The target was the 25 kDa subunit of ribonuclease P/MRP from a percomorph fish, or possibly one domain of it. Its binding site spanned several β-strands, a neighboring helix and nearby loops, and mixed hydrophobic side chains with basic ones.

Target sequence: MRVKEGSKIRNLLQFASDRMQGEGDSTRTAVRQVVFTGSGRGITKTITCVEILKRKVEGLHQLSKLYFKTVNEIWESPQQEAAALTVETTVPAICILLSKDPLDPQEPGYQPPHPQCS

The binder was an antibody Fv, which started as: VH: QVQLVQSGAEVKKPGASVKLSCKASGYNFNESYINWVRQAPGQGLEWIGRILVVLGKPSYAQKFQGRATLTADESTSTAYMELSSLRSEDTAVYFCAREDLDQPFGALDYWGQGTLVTVSS VL: DIQMTQSPSSLSASVGDRVTITCRASQSISNELNWYQQKPGKAPKLLIYAASTLQSGVPSRFSGSGSGTDFTLTISSLQPEDFATYYCQQTLSLPWTFGQGTKVEIK

Computed backbone of the complex, before any changes:
């Protein structure tokens, strides 16, 4: 699931929760894993979505990796005299895997399921 | 433009292994699954597995669990599939295909040209 | 695993005909179904995803419908370039599974 600055957290969470819990059909196989990605300003929202989902769905293991990706930006002159330019820029990005199945706790970026507190 | 270029045809004997490659270009390789699908001569499509490239995490169809190994090399933008203990029924064209991490799940939007693997006794 | 059954296995049609191909899932898959076109000696090409959403660059004569277990691919006016084999694929759960294919031939 790709998270952008304008993404609605409520919609993303509802979709992911429904897929992981098999809502509405007892014969339907629920997915065991979901992936969230976000870059630039979308990183914070990606992390927020994941933290909320881990509280909604018990027992989710997490594996996260930060990386950089190249995006093409089109730079347009504020004056009409210059042609538009395409510039490659490097932006930070995150990929977060959530899994009902155990993951290797020694793998960098691993986080255990959210503990149950009463 | 997105492109997947696969390695050349292979001829193998039963019991051997084969390692196929799939080089991606024109997009951020880390932001994808690479799926592997095979097609025996005159037959339909059979999914083998996929790898979440950025995390190096494969998933396999049960039929191939233990025989297939999926890997990815981020530095060369290349995915690999190794299939061991080859049998004559493994003769097929093997495709790699990109699956974007966004929705919908499982949409294979760009495919390699396919690699023919022939297993003959 | 979810089994996908296509019907018919093959058909003959003339240019300009309306062609309908069906796909049935062994259990409800909601709208988690894709359609592919494959020409001889070529890789498959994605036509439709999420049962009814047209992939970018696919002609509007292709349409998909259905939900649950029964799905349909329709070509409203068959063109010469549409002679190919068509596959459905379920994407509800791993492993991804495909229908056996429907070959569309000119007659």
């Amino acid at each position: 699931m790709r998270v952008k600055e304008g993404s609605k957290i409520r919609n993303l969470l509802q979709f992911a929760s429904d897929r992981m819990q098999g809502e509405g059909d007892s014969t339907r196989t629920a997915v065991r894993q979901v992936v969230f990605t976000g870059s630039g300003r979308g990183i914070t929202k990606t992390i927020t979505c994941v933290e909320i989902l881990k509280r909604k769905v018990e027992g989710l293991h997490q594996l996260s990796k930060l990386y950089f990706k190249t995006v093409n930006e089109i730079w347009e002159s504020p004056q009409q005299e210059a042609a538009a330019l395409t510039v490659e820029t490097t932006v930070p990005a995150i990929c977060i895997l959530l899994s009902k199945d155990p993951l290797d706790p020694q793998e960098p970026g691993y986080q255990p399921p959210h503990p149950q507190c009463s | 433009q997105v492109q997947l270029v696969q390695s050349g045809a292979e001829v193998k004997k039963p019991g051997a292994s084969v390692k196929l490659s799939c080089k991606a270009s024109g997009y951020n390789f880390n932001e994808s699954y690479i799926n592997w699908v095979r097609q025996a001569p005159g037959q339909g499509l059979e999914w083998i597995g996929r790898i979440l490239v950025v995390l190096g995490k494969p998933s396999y169809a049960q039929k191939f669990q233990g025989r297939a190994t999926l890997t990815a090399d981020e530095s060369t933008s290349t995915a690999y599939m190794e299939l061991s203990s080859l049998r004559s029924e493994d003769t097929a064209v093997y495709f790699c295909a990109r699956e974007d991490l966004d929705q919908p799940f499982g949409a294979l939007d760009y495919w390699g040209q396919g690699t023919l693997v022939t297993v003959s006794s | 695993d979810i089994q996908m059954t296509q019907s018919p296995s093959s058909l003959s049609a003339s240019v300009g005909d309306r062609v309908t191909i069906t796909c049935r899932a062994s259990q409800s898959i909601s709208n988690e179904l894709n359609w592919y076109q494959q020409k001889p000696g070529k890789a498959p090409k994605l036509l439709i995803y999420a049962a009814s959403t047209l992939q970018s660059g696919v002609p509007s004569r292709f349409s998909g419908s259905g939900s649950g277990t029964d799905f349909t691919l329709t070509i409203s006016s068959l063109q010469p370039e549409d002679f190919a084999t068509y596959y459905c694929q379920q994407t509800l759960s791993l492993p991804w599974t495909f229908g056996q294919g429907t070959k569309v031939e000119i007659k």

Residues were numbered sequentially along each chain, not by an antibody convention. All structures and effects on binding came from a prediction model, so they were plausible estimates rather than measurements. Each variant was made from, and compared with, the best design so far, called the reference.

## Variant 1: heavy 28

The change heavy p.Asn28Phe, in CDR-H1, replaced a residue that hydrogen-bonded to the backbone of target Thr70. Computed binding went up, and the variant became the reference. The new ring lay against target Tyr67 and Lys69. Covering an aromatic ring and a lysine's hydrocarbon stem was probably worth more than a hydrogen bond that water could also supply.

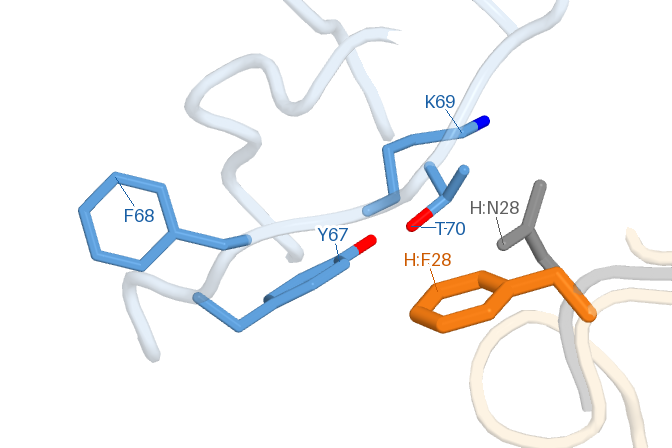
Heavy p.Asn28Phe, with the old side chain in gray, the new one in orange, and target Tyr67, Lys69 and Thr70 in blue. Dashes in these pictures mark polar contacts in a single prediction; only those that persist from model to model count as bonds in the text.

## Variant 2: heavy 31

Heavy p.Glu31Tyr altered a CDR-H1 glutamate that formed salt bridges with target Arg2 and Lys69, hydrogen-bonded to target Tyr67, and rested against the latter two. The variant scored far below the reference and was dropped. It could not be placed reliably on the target, but a bulky, neutral ring was presumably a poor substitute for a carboxylate between two positive charges.

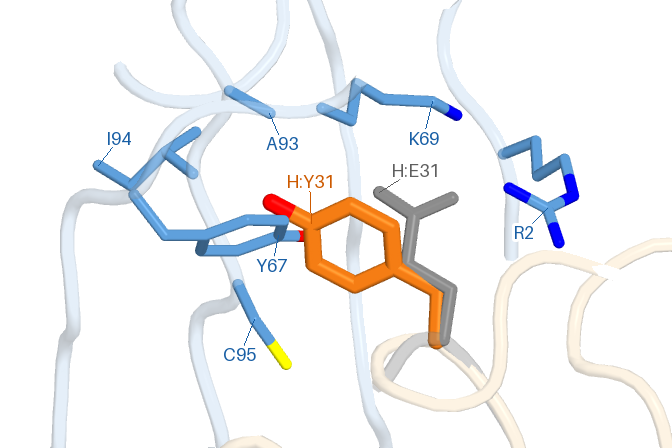
Heavy p.Glu31Tyr, overlaid on the reference pose, with target Arg2, Tyr67 and Lys69.

## Variant 3: heavy 101

In CDR-H3, heavy p.Leu101Asn changed a residue whose backbone hydrogen-bonded to that of target Met1. This was predicted to be damaging, so leucine stayed. No dependable binding geometry emerged. Asparagine could in principle make the same backbone bond, so that contact did not explain the loss.

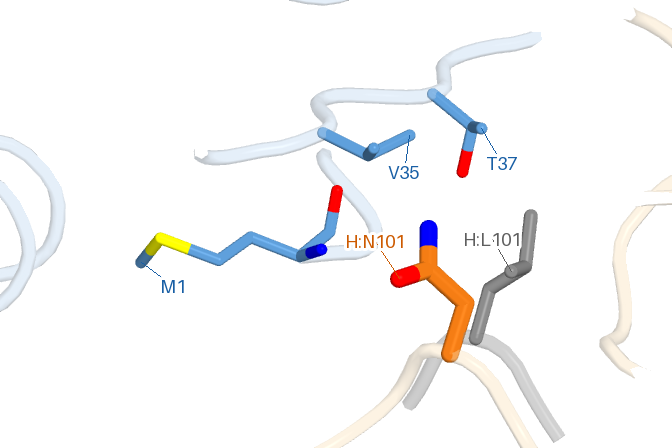
Heavy p.Leu101Asn with target Met1, Val35 and Thr37.

## Variant 4: heavy 28 and 30

Heavy p.Phe28Asn removed the ring lying against target Tyr67 and Lys69, while heavy p.Asn30Thr changed a CDR-H1 neighbor with no consistent contact in the reference. Computed binding went down, and neither change was kept. Heavy Thr30 reached target Tyr67, but heavy Asn28 only grazed target Lys69. Heavy Lys57 also traded target Leu63 and Glu107 for Leu97. Given variant 1, the missing ring was the likeliest cause.

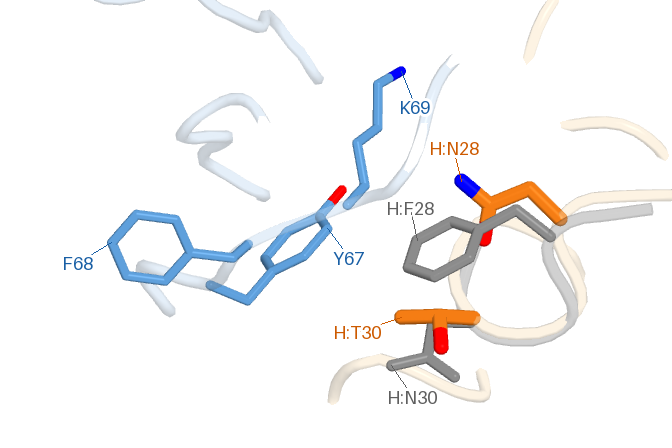
Heavy p.Phe28Asn and p.Asn30Thr with target Tyr67, Phe68 and Lys69.

## Variant 5: heavy 103

Heavy p.Gln103Pro replaced a CDR-H3 residue that leaned on Phe15 in the target helix. The change was predicted to be advantageous and was carried forward. Proline kept that contact, and heavy Glu31 gained a backbone hydrogen bond with target Arg2. Because proline restricts backbone rotation, it may have held the loop in a shape suited to binding.

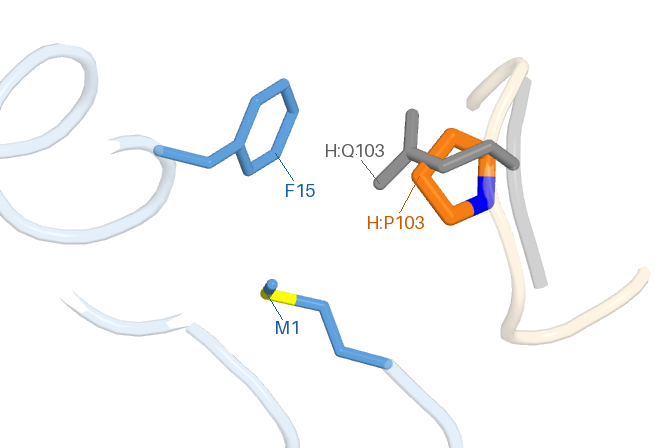
Heavy p.Gln103Pro beside target Met1 and Phe15.

## Variant 6: heavy 31

With heavy p.Glu31Asp, the acid engaging target Arg2, Tyr67 and Lys69 was shortened by one methylene group. Computed binding went down sharply, and glutamate was retained. Aspartate still bonded to target Tyr67 and Lys69, but no longer nestled against them or engaged Arg2. Negative charge alone was apparently insufficient without the reach to serve both basic partners.

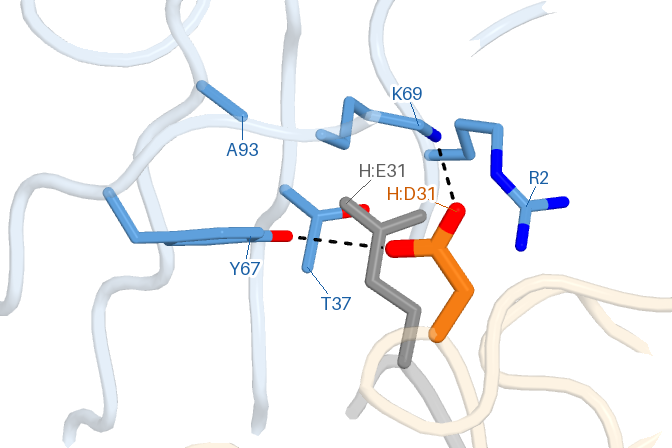
Heavy p.Glu31Asp with target Arg2, Tyr67 and Lys69.

## Variant 7: heavy 33 and 100

Heavy p.Tyr33Phe, at a CDR-H1 residue that brushed target Val35, was paired with heavy p.Asp100Lys, at a CDR-H3 residue salt-bridged to target Arg2. The pair was expected to hurt binding and was discarded. Heavy Phe33 still brushed the valine, but heavy Lys100 found no lasting partner, and heavy Glu31 lost its backbone bond with target Arg2. Reversing a charge beside arginine was the probable cause, although neither change was tested alone.

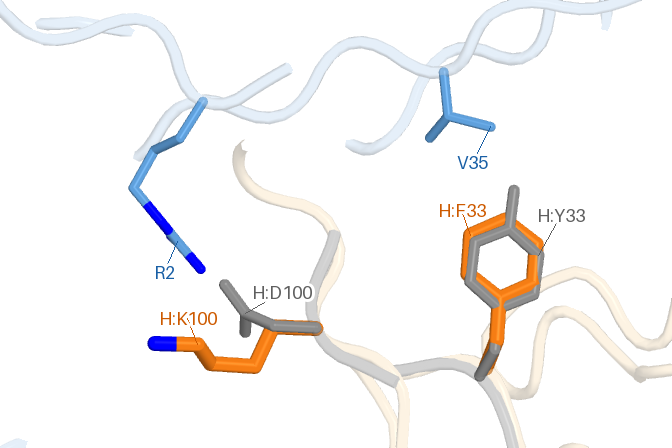
Heavy p.Tyr33Phe and p.Asp100Lys with target Arg2 and Val35.

## Variant 8: heavy 54

In CDR-H2, heavy p.Val54Ala trimmed a residue that touched target Tyr67 and Cys95 and made a backbone hydrogen bond with target Lys65. It was predicted to be tolerated, with no clear gain, so the reference stood. Alanine kept the bond and the cysteine contact but lost the tyrosine. Heavy Phe28 shifted from target Tyr67 to Thr70, while heavy Asn30 met target Tyr67 and heavy Leu52 met target Leu97, perhaps compensating.

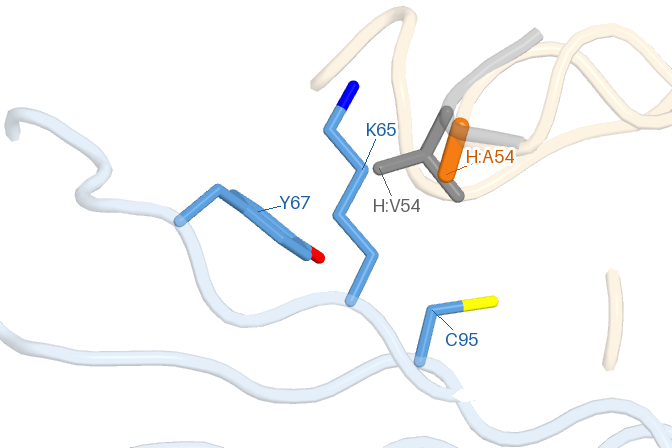
Heavy p.Val54Ala with target Lys65, Tyr67 and Cys95.

## Variant 9: heavy 52 and 101

Heavy p.Leu52Phe enlarged a CDR-H2 residue resting on target Val35, and heavy p.Leu101Thr changed the backbone partner of target Met1. Together they scored far below the reference and were rejected. Both contacts survived, and heavy Phe52 even added target Cys95, so the contacts did not explain the result. Crowding by the ring, or a need for leucine in CDR-H3 as variant 3 suggested, remained possible.

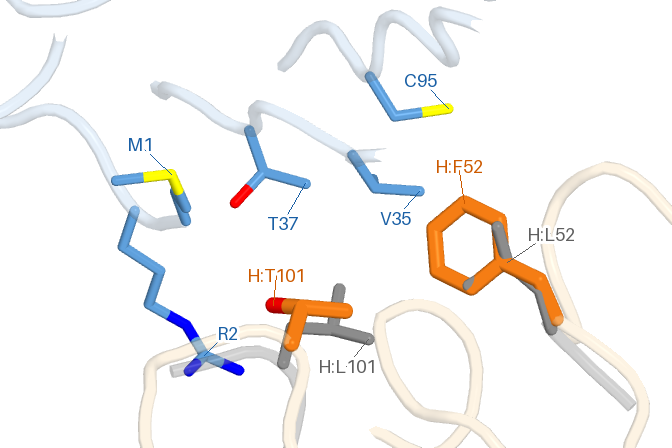
Heavy p.Leu52Phe and p.Leu101Thr with target Met1, Val35 and Cys95.

## Variant 10: heavy 57

Heavy p.Lys57Met neutralized a CDR-H2 lysine that lay along target Leu63 and paired with target Glu107. Computed binding stayed about level, and lysine remained. Methionine preserved the leucine contact without the salt bridge. That bridge probably contributed little, as is common when an ion pair barely repays the cost of shedding water.

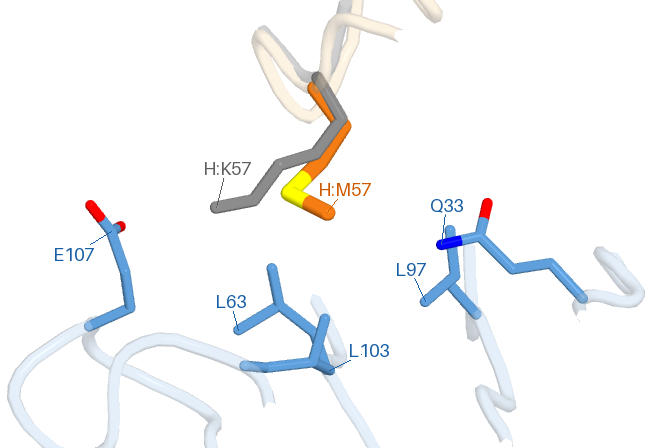
Heavy p.Lys57Met with target Leu63, Leu97 and Glu107.

## Variant 11: heavy 55

Heavy p.Leu55Val shortened a CDR-H2 side chain seated against target Lys65, Cys95 and Leu97. The change was predicted to be damaging and was not adopted. Valine touched target Leu63 and Leu97 but missed Lys65 and Cys95, and heavy Val54 lost its backbone bond. Heavy Lys57 moved from target Leu63 and Glu107 to Leu103, and heavy Tyr33 gained a hydrogen bond to target Gln33. Leucine's length seemed necessary to seat the loop on the strands.

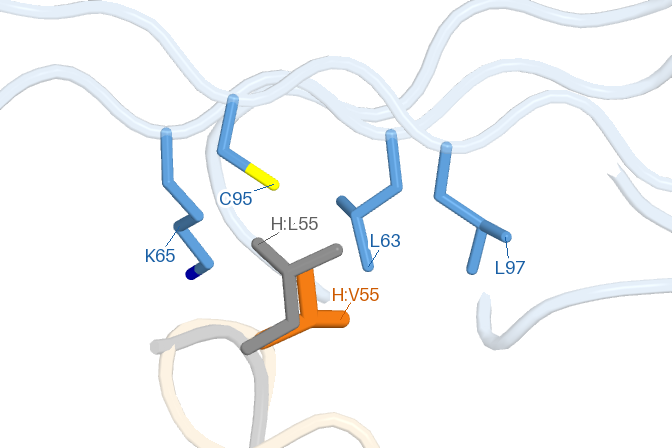
Heavy p.Leu55Val with target Leu63, Lys65, Cys95 and Leu97.

## Variant 12: heavy 30 and light 93

Heavy p.Asn30Leu changed a residue without a stable partner, and light p.Ser93Leu changed a CDR-L3 residue that skimmed target Thr29. The variant scored above the reference and replaced it. Heavy Leu30 settled on target Tyr67, and light Leu93 on target Thr29 and Val31. The added nonpolar contact apparently outweighed losing a salt bridge from heavy Glu74 to target Lys65 and a backbone bond from light Leu92 to target Arg19. Neither change could be credited separately.

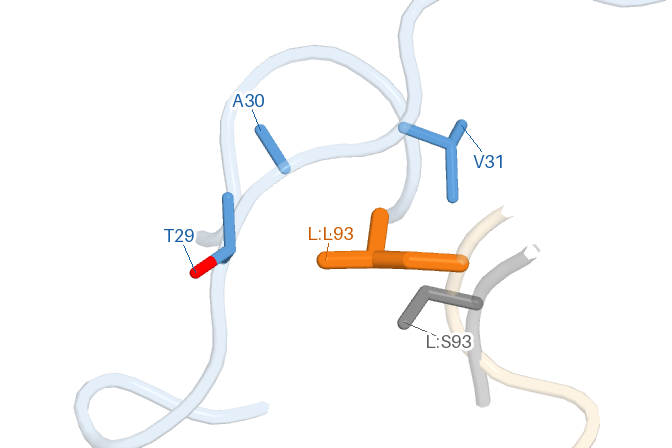
Light p.Ser93Leu beside target Thr29, Ala30 and Val31.

## Variant 13: heavy 105

Heavy p.Phe105Val removed a CDR-H3 ring that lay on Phe15 and Arg19 of the target helix. Computed binding went down, leaving the reference unchanged. Valine made no persistent contact, and heavy Pro103 also came away from target Phe15. Besides offering less surface, the β-branched side chain may have disturbed the loop's shape.

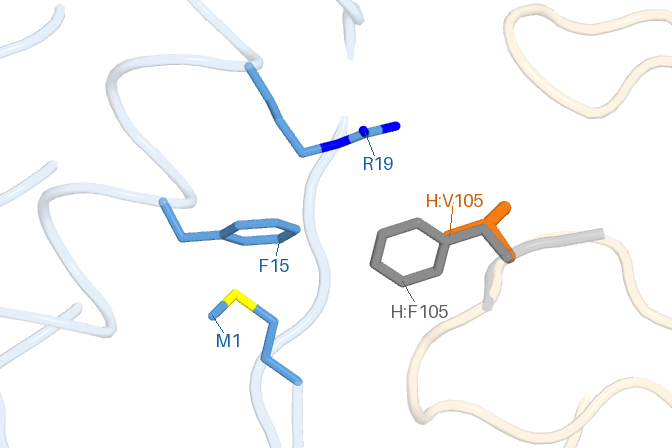
Heavy p.Phe105Val with target Met1, Phe15 and Arg19.

## Variant 14: heavy 105 and light 30

Heavy p.Phe105Asn replaced the same ring on target Phe15 and Arg19, while light p.Ser30Arg lengthened a CDR-L1 residue that only just reached target Asp25 and Arg28. The combination was expected to help and became the reference. Heavy Asn105 merely grazed target Arg19. Light Arg30 lay along target Thr29 and hydrogen-bonded to its backbone, despite the nearby positive charge of target Arg19.

Light Leu92 also gained target Thr29, heavy Leu52 left target Val35, and heavy Lys57 exchanged target Leu63 and Glu107 for Leu97 and Leu103. A better grip on the target loop was a plausible explanation, but the two changes were not separated.

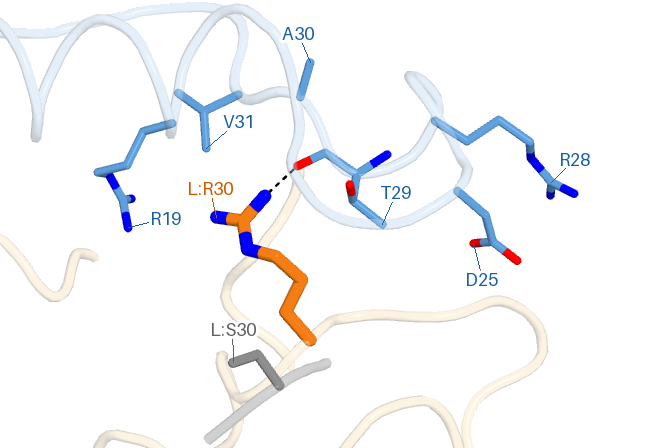
Light p.Ser30Arg with target Arg19, Asp25, Arg28 and Thr29.

## Variant 15: light 30

Light p.Arg30Trp exchanged the arginine that held target Thr29 and sat near target Arg19. This was predicted to be severely damaging, and arginine stayed. Tryptophan kept the backbone hydrogen bond but leaned on target Gly22 and Glu23 instead of Thr29. A flexible, charged side chain may have fitted this loop better than a rigid ring, though the contacts hardly explained so large a drop.

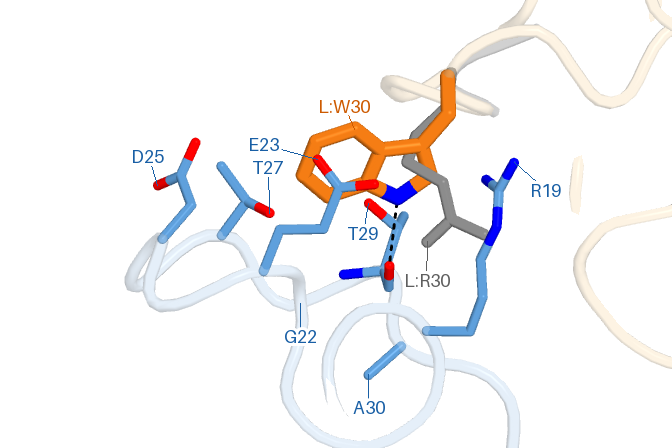
Light p.Arg30Trp with target Arg19, Gly22, Glu23 and Thr29.

## Variant 16: heavy 54

Heavy p.Val54Pro changed the valine that touched target Tyr67 and Cys95 and shared a backbone bond with target Lys65. It scored below the reference and was set aside. Proline kept the same contacts as the tolerated alanine, so losing the tyrosine was an unlikely explanation by itself. Heavy Leu52 and Lys57 rearranged their contacts, and light Arg30 lost its bond to target Thr29. Proline's constrained backbone may have shifted how the whole Fv sat.

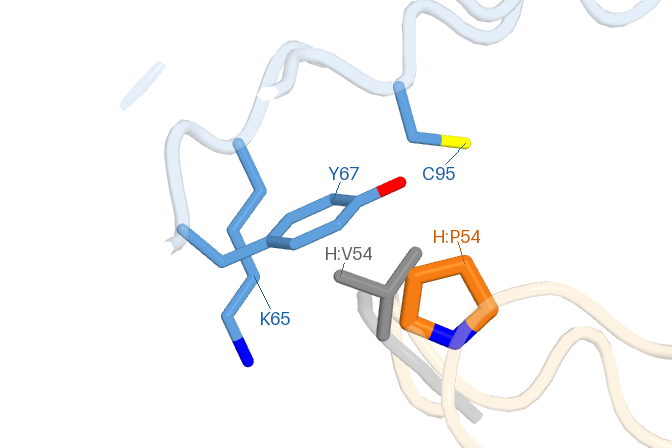
Heavy p.Val54Pro with target Lys65, Tyr67 and Cys95.

## Variant 17: heavy 105

Heavy p.Asn105Val replaced the asparagine in glancing contact with target Arg19. The change was expected to hurt and was not kept. Valine touched the arginine just as lightly, while light Arg30 no longer rested against target Thr29. Having lost to both phenylalanine and asparagine, valine probably had an unsuitable shape for this loop position.

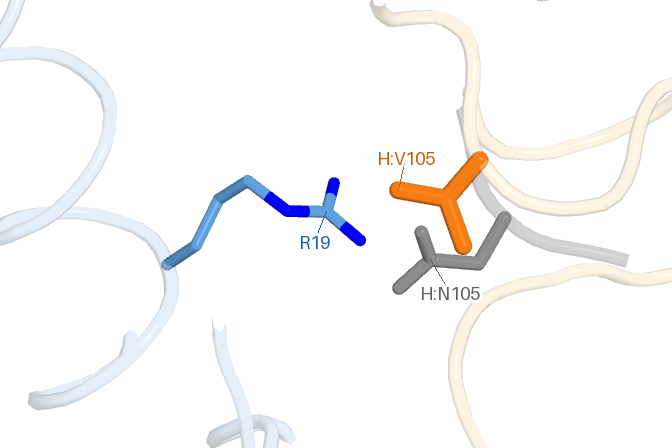
Heavy p.Asn105Val beside target Arg19.

## The final design

Variant 14 was the best overall, scoring far above the start with a confidently predicted interface. It carried heavy p.Asn28Phe, p.Asn30Leu, p.Gln103Pro and p.Phe105Asn, together with light p.Ser30Arg and p.Ser93Leu.

Final sequence: VH: QVQLVQSGAEVKKPGASVKLSCKASGYFFLESYINWVRQAPGQGLEWIGRILVVLGKPSYAQKFQGRATLTADESTSTAYMELSSLRSEDTAVYFCAREDLDPPNGALDYWGQGTLVTVSS VL: DIQMTQSPSSLSASVGDRVTITCRASQSIRNELNWYQQKPGKAPKLLIYAASTLQSGVPSRFSGSGSGTDFTLTISSLQPEDFATYYCQQTLLLPWTFGQGTKVEIK

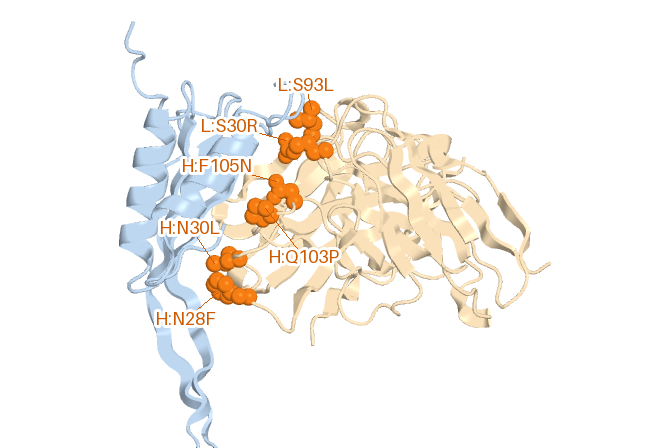
The final complex, with the target in pale blue, the binder in pale orange, and side chains that differ from the start as orange spheres.

## What this target wanted

The predictions favored acids facing the target's basic residues: glutamate at heavy 31, long enough to bridge target Arg2 and Lys69, and probably aspartate at heavy 100. On the strands, they favored an aromatic ring at heavy 28 against target Tyr67 and Lys69, leucine at heavy 55 against target Cys95 and Leu97, and valine or alanine at heavy 54. The charge at heavy 57 appeared dispensable. CDR-H3 did best with leucine at heavy 101 and proline at heavy 103, facing target Met1 and Phe15.

Arginine was preferred at light 30, against target Thr29. Leucines at heavy 30 and light 93 were supported only as a pair, and neither remained among the main final contacts. Asparagine at heavy 105 outscored phenylalanine only in a variant that also introduced light Arg30.

The predictions argued against shortening heavy Glu31 or making it aromatic, shortening heavy Leu55, or making heavy 101 polar. They also disfavored proline at heavy 54, valine at heavy 105 and tryptophan at light 30 and, less certainly, lysine at heavy 100 and phenylalanine at heavy 52.